The target is the bacterial large ribosomal subunit protein bL21.

Target sequence: MYAIVKAGSTQQKVAVGDVIEIDQIATGVGESVTLPVVLVVDGENVSSTGLDKASVTAEVLGGTKGPKIIIQKYKNKTGYKKRQGHRQKYTQVKVTAINA

Starting antibody Fv, numbered sequentially along each chain: VH: QVQLQQSGPRLVRPSQTLSLTCAISGDSVSAVARRWSWIRQSPSRGLEWLGRTHYSSSWRNDYAVSVKSRITVNPDTSRNQFTLQLNSVTPEDTALYYCARLIKIYRETYYDYWGQGTLVTVSS VL: QSALTQPASVSGSPGQSITISCTGTSSDVDLIDFVSWYQQHPDKAPKVLLYDVTSRASGVSSRFSGSKSGNTASLTISGLQAEDQADYHCSSVLNGKYWVFGGGTKLTVL

Backbone model:
């Protein structure tokens, strides 16, 4: 059994036990989160309707961060710099259940 | 059509236990992606989250640090409700108490249904 | 002490746009990334307007919009109407577990 989940702008195929990264969420380590379901495949059965009762549950393992992007700003070309760090933040989760 | 219906006494004496009940219709207290919270409101502190219960493989609780030593939030699946017990109350616990459902699906996370509110006065 | 600070009051005239701020402490840089906003009329429970900073809850007018910059989230109400007169609360999650609310902002429609 697997599901397609949408967490942000991307879709991911998941099965129970899979570890995936999703955009950062405000859920602590060891807490669970429910992910939006696009479809569920159970053997030869594919379901894309009635999914308002479907759920994918995952446990938060921790935060991860993507590459740091440095945004530099200049004012009047006098050597002045204003540097702003930016790093895309992610949450790593382990899929614990898929319910159809 | 989810509804949260509160009940419990409106006057409690200092040092006693404040007990409130929140009955749920249109949903289950054990439903996935739900958290069941107590939130109170007073002029001096505004809205203050007290704690929650929820089911995720097992029953889980989290409590605000300010009340952690005095609070218990219990689910009751047979009656589809959850309760607040706040021990050793003082006049500073006088507030309007709400129960509320938190929806928690990915980044869709907010309190969507609230009880009607119960004004509890702690006074001699 | 609330980790979220709001102005005590704001006012505007019908048809104007107004903005209500919600500022986190400097030690909670991620707190503003998950702000939700609630409207509360007198003697009523709060009602959610926005979540995840910018997303509108179901049935909420597009006159309500959210943004963030630095350590401040903002609720903007455009085309101000008399029924917008209410208290407004921002909220977020501390350490992934503990819900916090701002002190609330009273909006007066002149």
């Amino acid at each position: 059994m697997y599901a397609i989940v949408k967490a942000g702008s991307t879709q991911q195929k998941v099965a129970v036990g899979d570890v995936i990264e999703i955009d950062q969420i405000a859920t602590g380590v060891g807490e669970s989160v429910t992910l939006p379901v696009v479809l569920v495949v159970d053997g030869e059965n594919v379901s894309s309707t009635g999914l308002d009762k479907a759920s994918v549950t995952a446990e938060v393992l921790g935060g991860t961060k993507g590459p740091k992007i440095i945004i530099q700003k200049y004012k009047n070309k006098t050597g002045y710099k204003k540097r702003q760090g930016h790093r895309q933040k992610y949450t790593q989760v382990k899929v614990t259940a898929i319910n159809a | 059509q989810v509804q949260l219906q509160q009940s419990g006494p409106r006057l409690v004496r200092p040092s006693q236990t404040l007990s409130l009940t929140c009955a749920i219709s249109g949903d289950s207290v054990s439903a996935v992606a739900r958290r069941w919270s107590w939130i109170r409101q007073s002029p001096s502190r505004g809205l203050e989250w007290l704690g929650r219960t929820h089911y995720s493989s097992s029953w889980r609780n989290d409590y605000a640090v300010s009340v952690k030593s005095r609070i218990t939030v219990n689910p009751d699946t047979s009656r589809n409700q959850f309760t607040l017990q706040l021990n050793s109350v003082t006049p500073e616990d006088t507030a309007l108490y709400y129960c509320a459902r938190l929806i928690k699906i990915y980044r869709e996370t907010y309190y969507d249904y609230w009880g009607q509110g119960t004004l509890v006065t702690v006074s001699s | 002490q609330s980790a979220l600070t709001q102005p005590a009051s704001v006012s505007g005239s019908p048809g104007q746009s107004i903005t209500i701020s919600c500022t986190g402490t400097s030690s909670d840089v991620d707190l503003i990334d998950f702000v939700s906003w609630y409207q509360q009329h007198p003697d009523k429970a709060p009602k959610v307007l926005l979540y995840d900073v910018t997303s509108r809850a179901s049935g909420v007018s597009s006159r309500f919009s959210g943004s963030k910059s630095g350590n401040t989230a903002s609720l903007t109400i455009s085309g101000l109407q008399a029924e917008d007169q209410a208290d407004y609360h921002c909220s977020s999650v501390l350490n992934g577990k503990y819900w916090v609310f701002g002190g609330g902002t009273k909006l007066t429609v002149l």

All structures and outcomes here are computed predictions, and none rests on a binding measurement.

## Variant 1: VH R60K

VH R60, in CDR-H2, hydrogen bonds to the backbone of target G30. With lysine in its place, the predicted effect is neutral and the baseline stands. K60 only grazes G30, which suggests that the hydrogen bond contributes little.

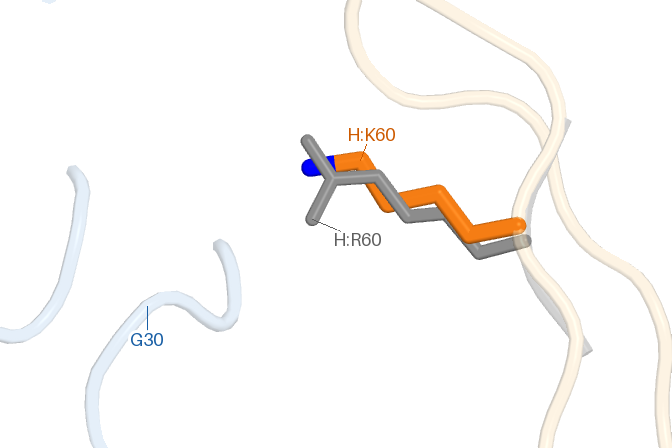
VH R60K beside target G30, with the old side chain in gray, the new one in orange and target residues in blue. Each close-up shows one of several predicted models, with close polar atoms joined by dashes; the text counts only contacts that most of the models share.

## Variant 2: VH R107K and VL V29P

VH R107, in CDR-H3, hydrogen bonds to the backbone of target Q24, while VL V29, in CDR-L1, has no stable target contact. The variant outperforms the baseline in silico, and both substitutions are carried forward.

K107 trades the backbone bond for a salt bridge with target D23, and P29 stays off the target. The charge pair may help, or proline may stiffen CDR-L1 in a useful shape, but this variant cannot separate the two.

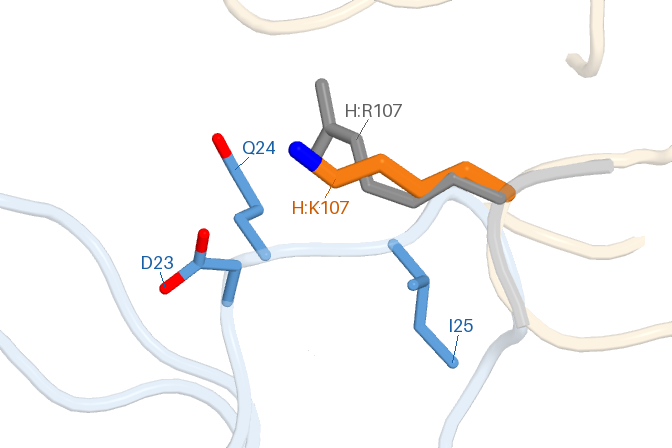
VH R107K with target D23, Q24 and I25.

## Variant 3: VH K104F and VH I105G

In CDR-H3, K104 rests against target T27 and hydrogen bonds to it, while I105 lies against target T34. The predicted effect of replacing both is negative, so neither substitution is kept.

F104 contacts target T27, S32 and V33 and pairs its backbone with T34, but G105 hardly reaches the target. The salt bridge to target E31 passes from VH R52 to VH R60, and the one between VL D30 and target K89 disappears. The aromatic packing apparently fails to offset the missing isoleucine and these wider shifts.

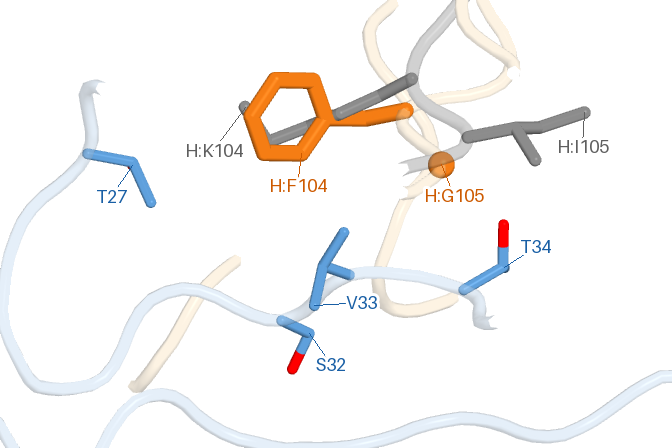
VH K104F and I105G with target T27, S32, V33 and T34.

## Variant 4: VH S56T and VL F34M

VH S56, in CDR-H2, hydrogen bonds to target S32, and VL F34, in CDR-L1, lies across target Q24, I25 and A26. This pair underperforms by a wide margin in silico and is dropped. The binder cannot be placed reliably, so its new contacts are unknown. Flexible methionine may be a poor substitute for a flat ring, although either substitution could be responsible.

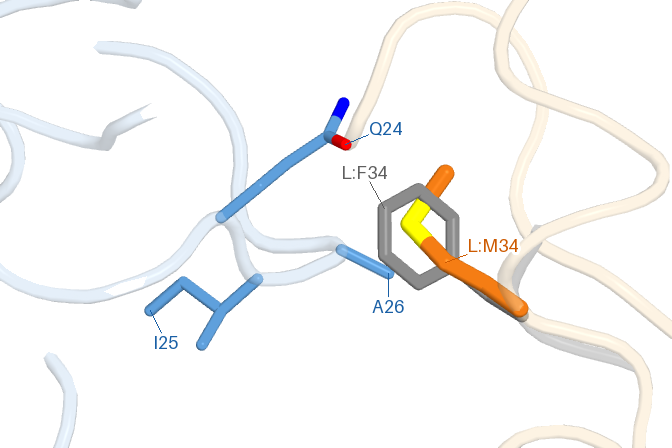
VL F34M with target Q24, I25 and A26.

## Variant 5: VH S56T

The hydrogen bond partner of target S32, VH S56, now becomes threonine with no other substitution. The variant ties with the baseline in silico and is not adopted. T56 only brushes S32, so that bond seems dispensable. The large loss in variant 4 therefore probably comes from VL F34M, alone or in combination with S56T.

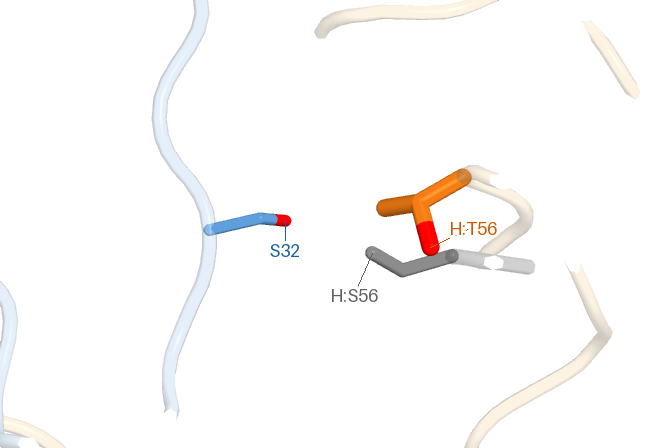
VH S56T with target S32.

## Variant 6: VL D33N

VL D33, in CDR-L1, makes marginal contact with target Q24 and K89. Swapping the acid for an amide has no clear predicted effect, and the baseline is unchanged. N33 keeps only the light touch on Q24, so a charge at this peripheral position appears unnecessary.

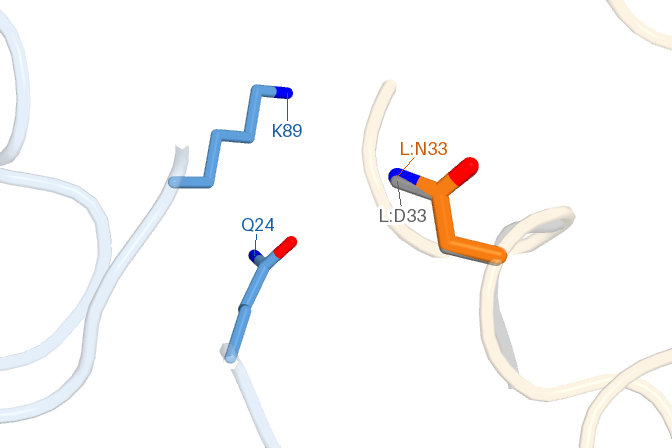
VL D33N with target Q24 and K89.

## Variant 7: VH A33L

VH A33, in CDR-H1, sits against target T34. Leucine here underperforms in silico, and alanine stays.

L33 spreads over target S32, V33 and T34, and VH K104 gains a salt bridge with target E31. However, the hydrogen bonds from VH S56 to target S32 and from VH K104 to target T27 are lost. Extra bulk against this target strand may push the neighboring loops out of position.

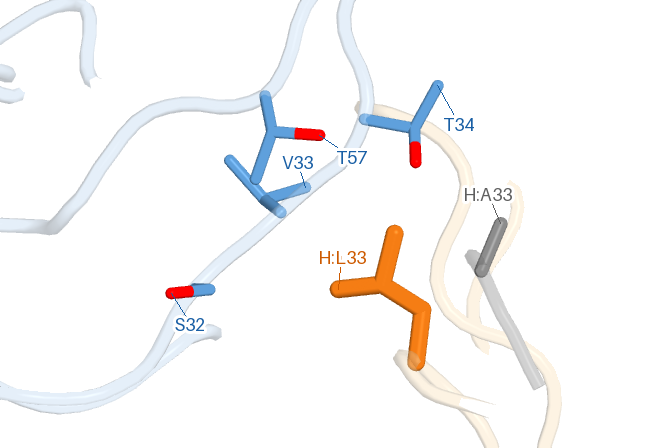
VH A33L with target S32, V33, T34 and T57.

## Variant 8: VH V32H

VH V32, in CDR-H1, lightly touches target T34 and T57. The predicted effect of histidine is neutral, so valine remains. H32 skims target S55, T57 and N99, apparently exchanging one set of loose contacts for another.

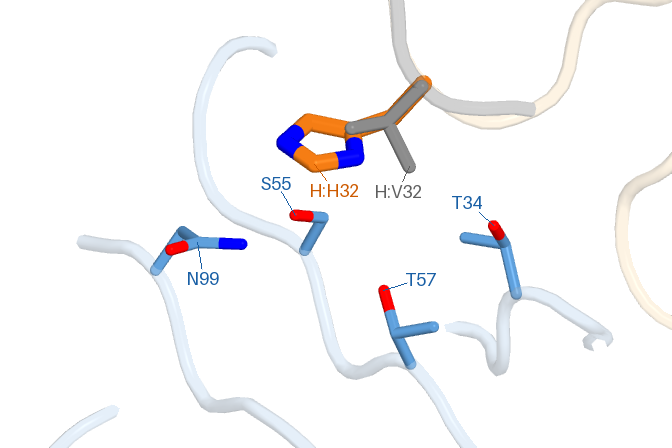
VH V32H with target T34, S55, T57 and N99.

## Variant 9: VL G96A

VL G96, in CDR-L3, forms a backbone-to-backbone hydrogen bond with target G28. Alanine has a positive predicted effect and joins the baseline.

In place of that bond, A96 nestles against target A26 and T27. Elsewhere, VH I105 gains contact with target P36 and VH Y106 bonds to the backbone of target D23, while VH R52 loses its salt bridge with target E31. The added methyl group probably fills a small space beside the target loop.

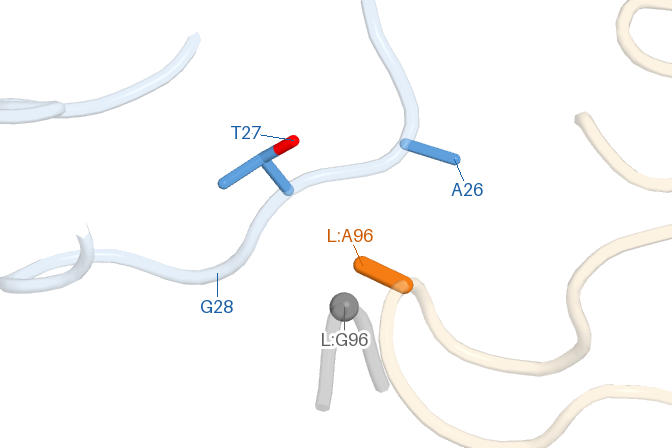
VL G96A with target A26, T27 and G28.

## Variant 10: VH I105G

In the current baseline, VH I105 presses against target T34 and P36. The predicted effect of glycine is strongly negative, and isoleucine is retained.

No reliable bound arrangement emerges. Glycine removes a hydrophobic side chain and probably loosens CDR-H3. It may also account for the milder loss in variant 3, where it accompanies K104F on a different baseline.

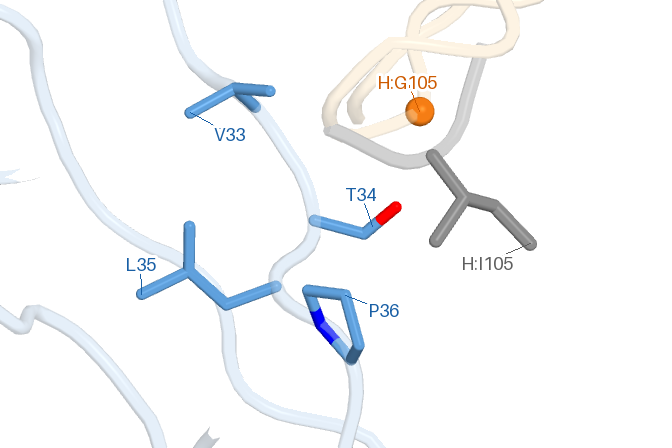
VH I105G with target V33, T34, L35 and P36.

## Variant 11: VH Y110L and VL P29V

Neither VH Y110, in CDR-H3, nor VL P29, which returns here to its starting valine, has a lasting target contact. The variant underperforms in silico and is set aside. The replacements also stay off the target, so contacts do not explain the result. A change in the shape of either loop is possible.

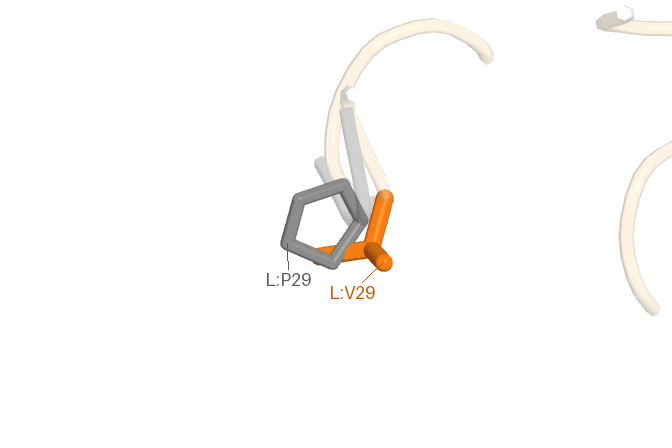
VL P29V, with no target residue close enough to be drawn.

## Variant 12: VL D30Q

VL D30, in CDR-L1, hydrogen bonds to target Q24 and forms a salt bridge with target K89. With glutamine the predicted effect is negative, so aspartate stays. Q30 preserves the hydrogen bond but, being uncharged, loses the salt bridge. That charge pair is the likely reason aspartate is preferred.

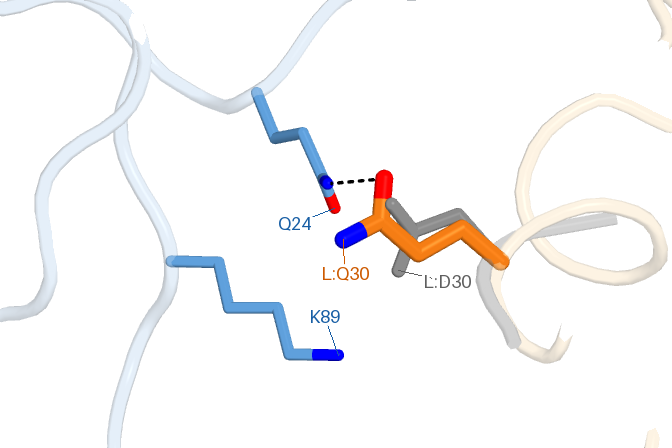
VL D30Q with target Q24 and K89.

## Variant 13: VH R35S

VH R35, in CDR-H1, forms a salt bridge with target E31 in the baseline. The serine variant outperforms it by a large margin in silico and becomes the new baseline.

S35 has no persistent target contact, but its neighbors resettle. VH V32 packs against target T57, and VH A33 moves from target T34 to S32 and V33. The framework residue VH D62 no longer lies near the like charge of target E31, and VH K104 gives up its bond to target T27. Removing the long arginine plausibly lets CDR-H1 fit the target strands better and eases repulsion, outweighing the lost salt bridge.

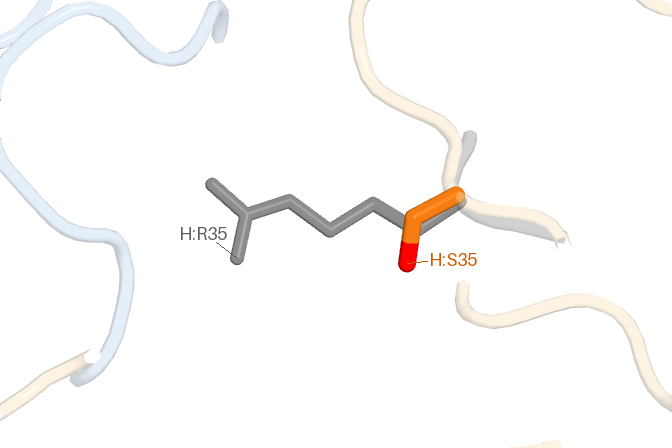
VH R35S, with the old binder laid onto the new pose and no target residue close enough to be drawn.

## Variant 14: VH K107S and VL P29R

VH K107 now only grazes target D23, Q24 and I25, and VL P29 just reaches target K89. Together the substitutions have a negative predicted effect and are discarded.

S107 keeps a faint contact with target I25, R29 has no stable partner, and VH Y106 gains packing against target G8. These small changes explain little. As in variant 11, losing proline may relax CDR-L1, but neither variant isolates it.

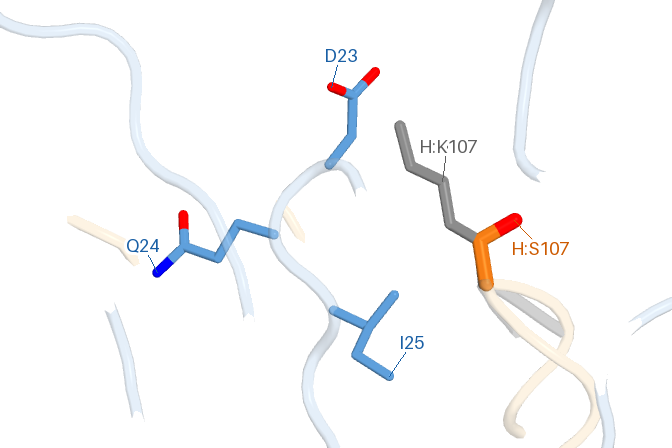
VH K107S with target D23, Q24 and I25.

## Variant 15: VH A33L and VL F34Y

VH A33 rests on target S32 and V33, while VL F34 covers target Q24, I25 and A26. In silico the pair underperforms, leaving the baseline in place.

Y34 keeps the ring contacts and adds hydrogen bonds to target Q24 and the I25 backbone. L33 extends to target T34, but VH V32 shifts from target T57 to S32, and VH S56 loses its hold on target E31 and S32. Crowding by leucine would fit variant 7, and the effect of tyrosine alone is unknown.

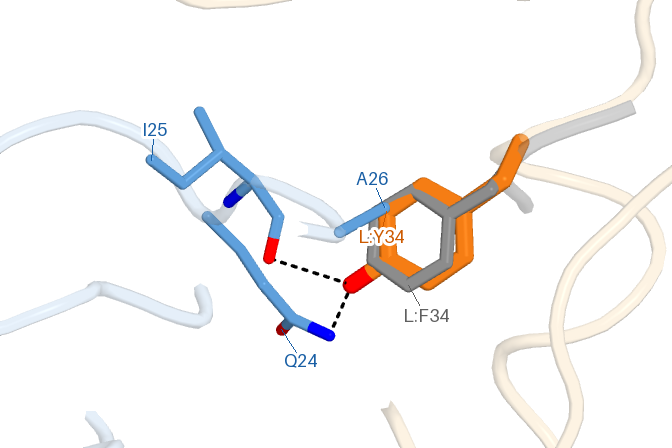
VL F34Y with target Q24, I25 and A26.

## Final design

The best design is variant 13, which carries VH R35S, VH R107K, VL V29P and VL G96A. It far outperforms the start in silico, and its interface is predicted with confidence.

Final sequence: VH: QVQLQQSGPRLVRPSQTLSLTCAISGDSVSAVARSWSWIRQSPSRGLEWLGRTHYSSSWRNDYAVSVKSRITVNPDTSRNQFTLQLNSVTPEDTALYYCARLIKIYKETYYDYWGQGTLVTVSS VL: QSALTQPASVSGSPGQSITISCTGTSSDPDLIDFVSWYQQHPDKAPKVLLYDVTSRASGVSSRFSGSKSGNTASLTISGLQAEDQADYHCSSVLNAKYWVFGGGTKLTVL

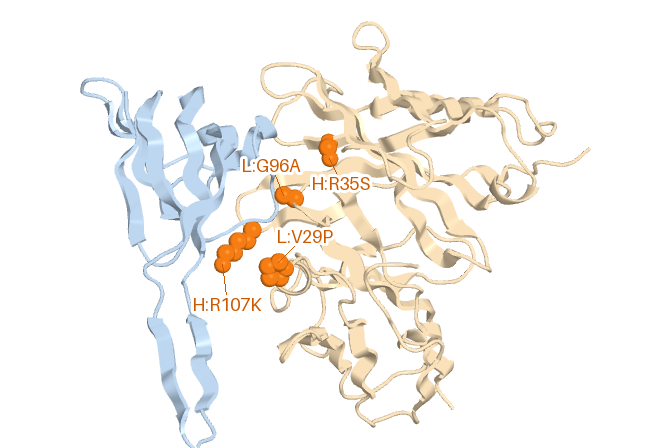
The final complex, with the target in pale blue, the binder in pale orange and side chains that differ from the start as orange spheres.

## What the predictions favor

Along target Q24 to T27, the predictions favor an aromatic ring at VL 34 and alanine over glycine at VL 96, although A96 is not among the main final contacts. An acid at VL 30 suits target K89. VL V93 against target A26, and VH Y106 against target A7, I22, I25 and P36, supply further hydrophobic packing, but neither is varied.

Along target G30 to T34, small side chains are favored: alanine at VH 33 and serine at VH 35. In the final model, the basic VH R52 and K104 pair with target E31, and the CDR-H3 backbone bonds to target T34. VH 56 and 60 tolerate conservative substitutions. Isoleucine at VH 105 appears worth keeping, as does VH K107 together with VL P29.

The predictions argue against bulk at VH 33 or 35, glycine at VH 105, loss of the charge at VL 30 and, probably, methionine at VL 34.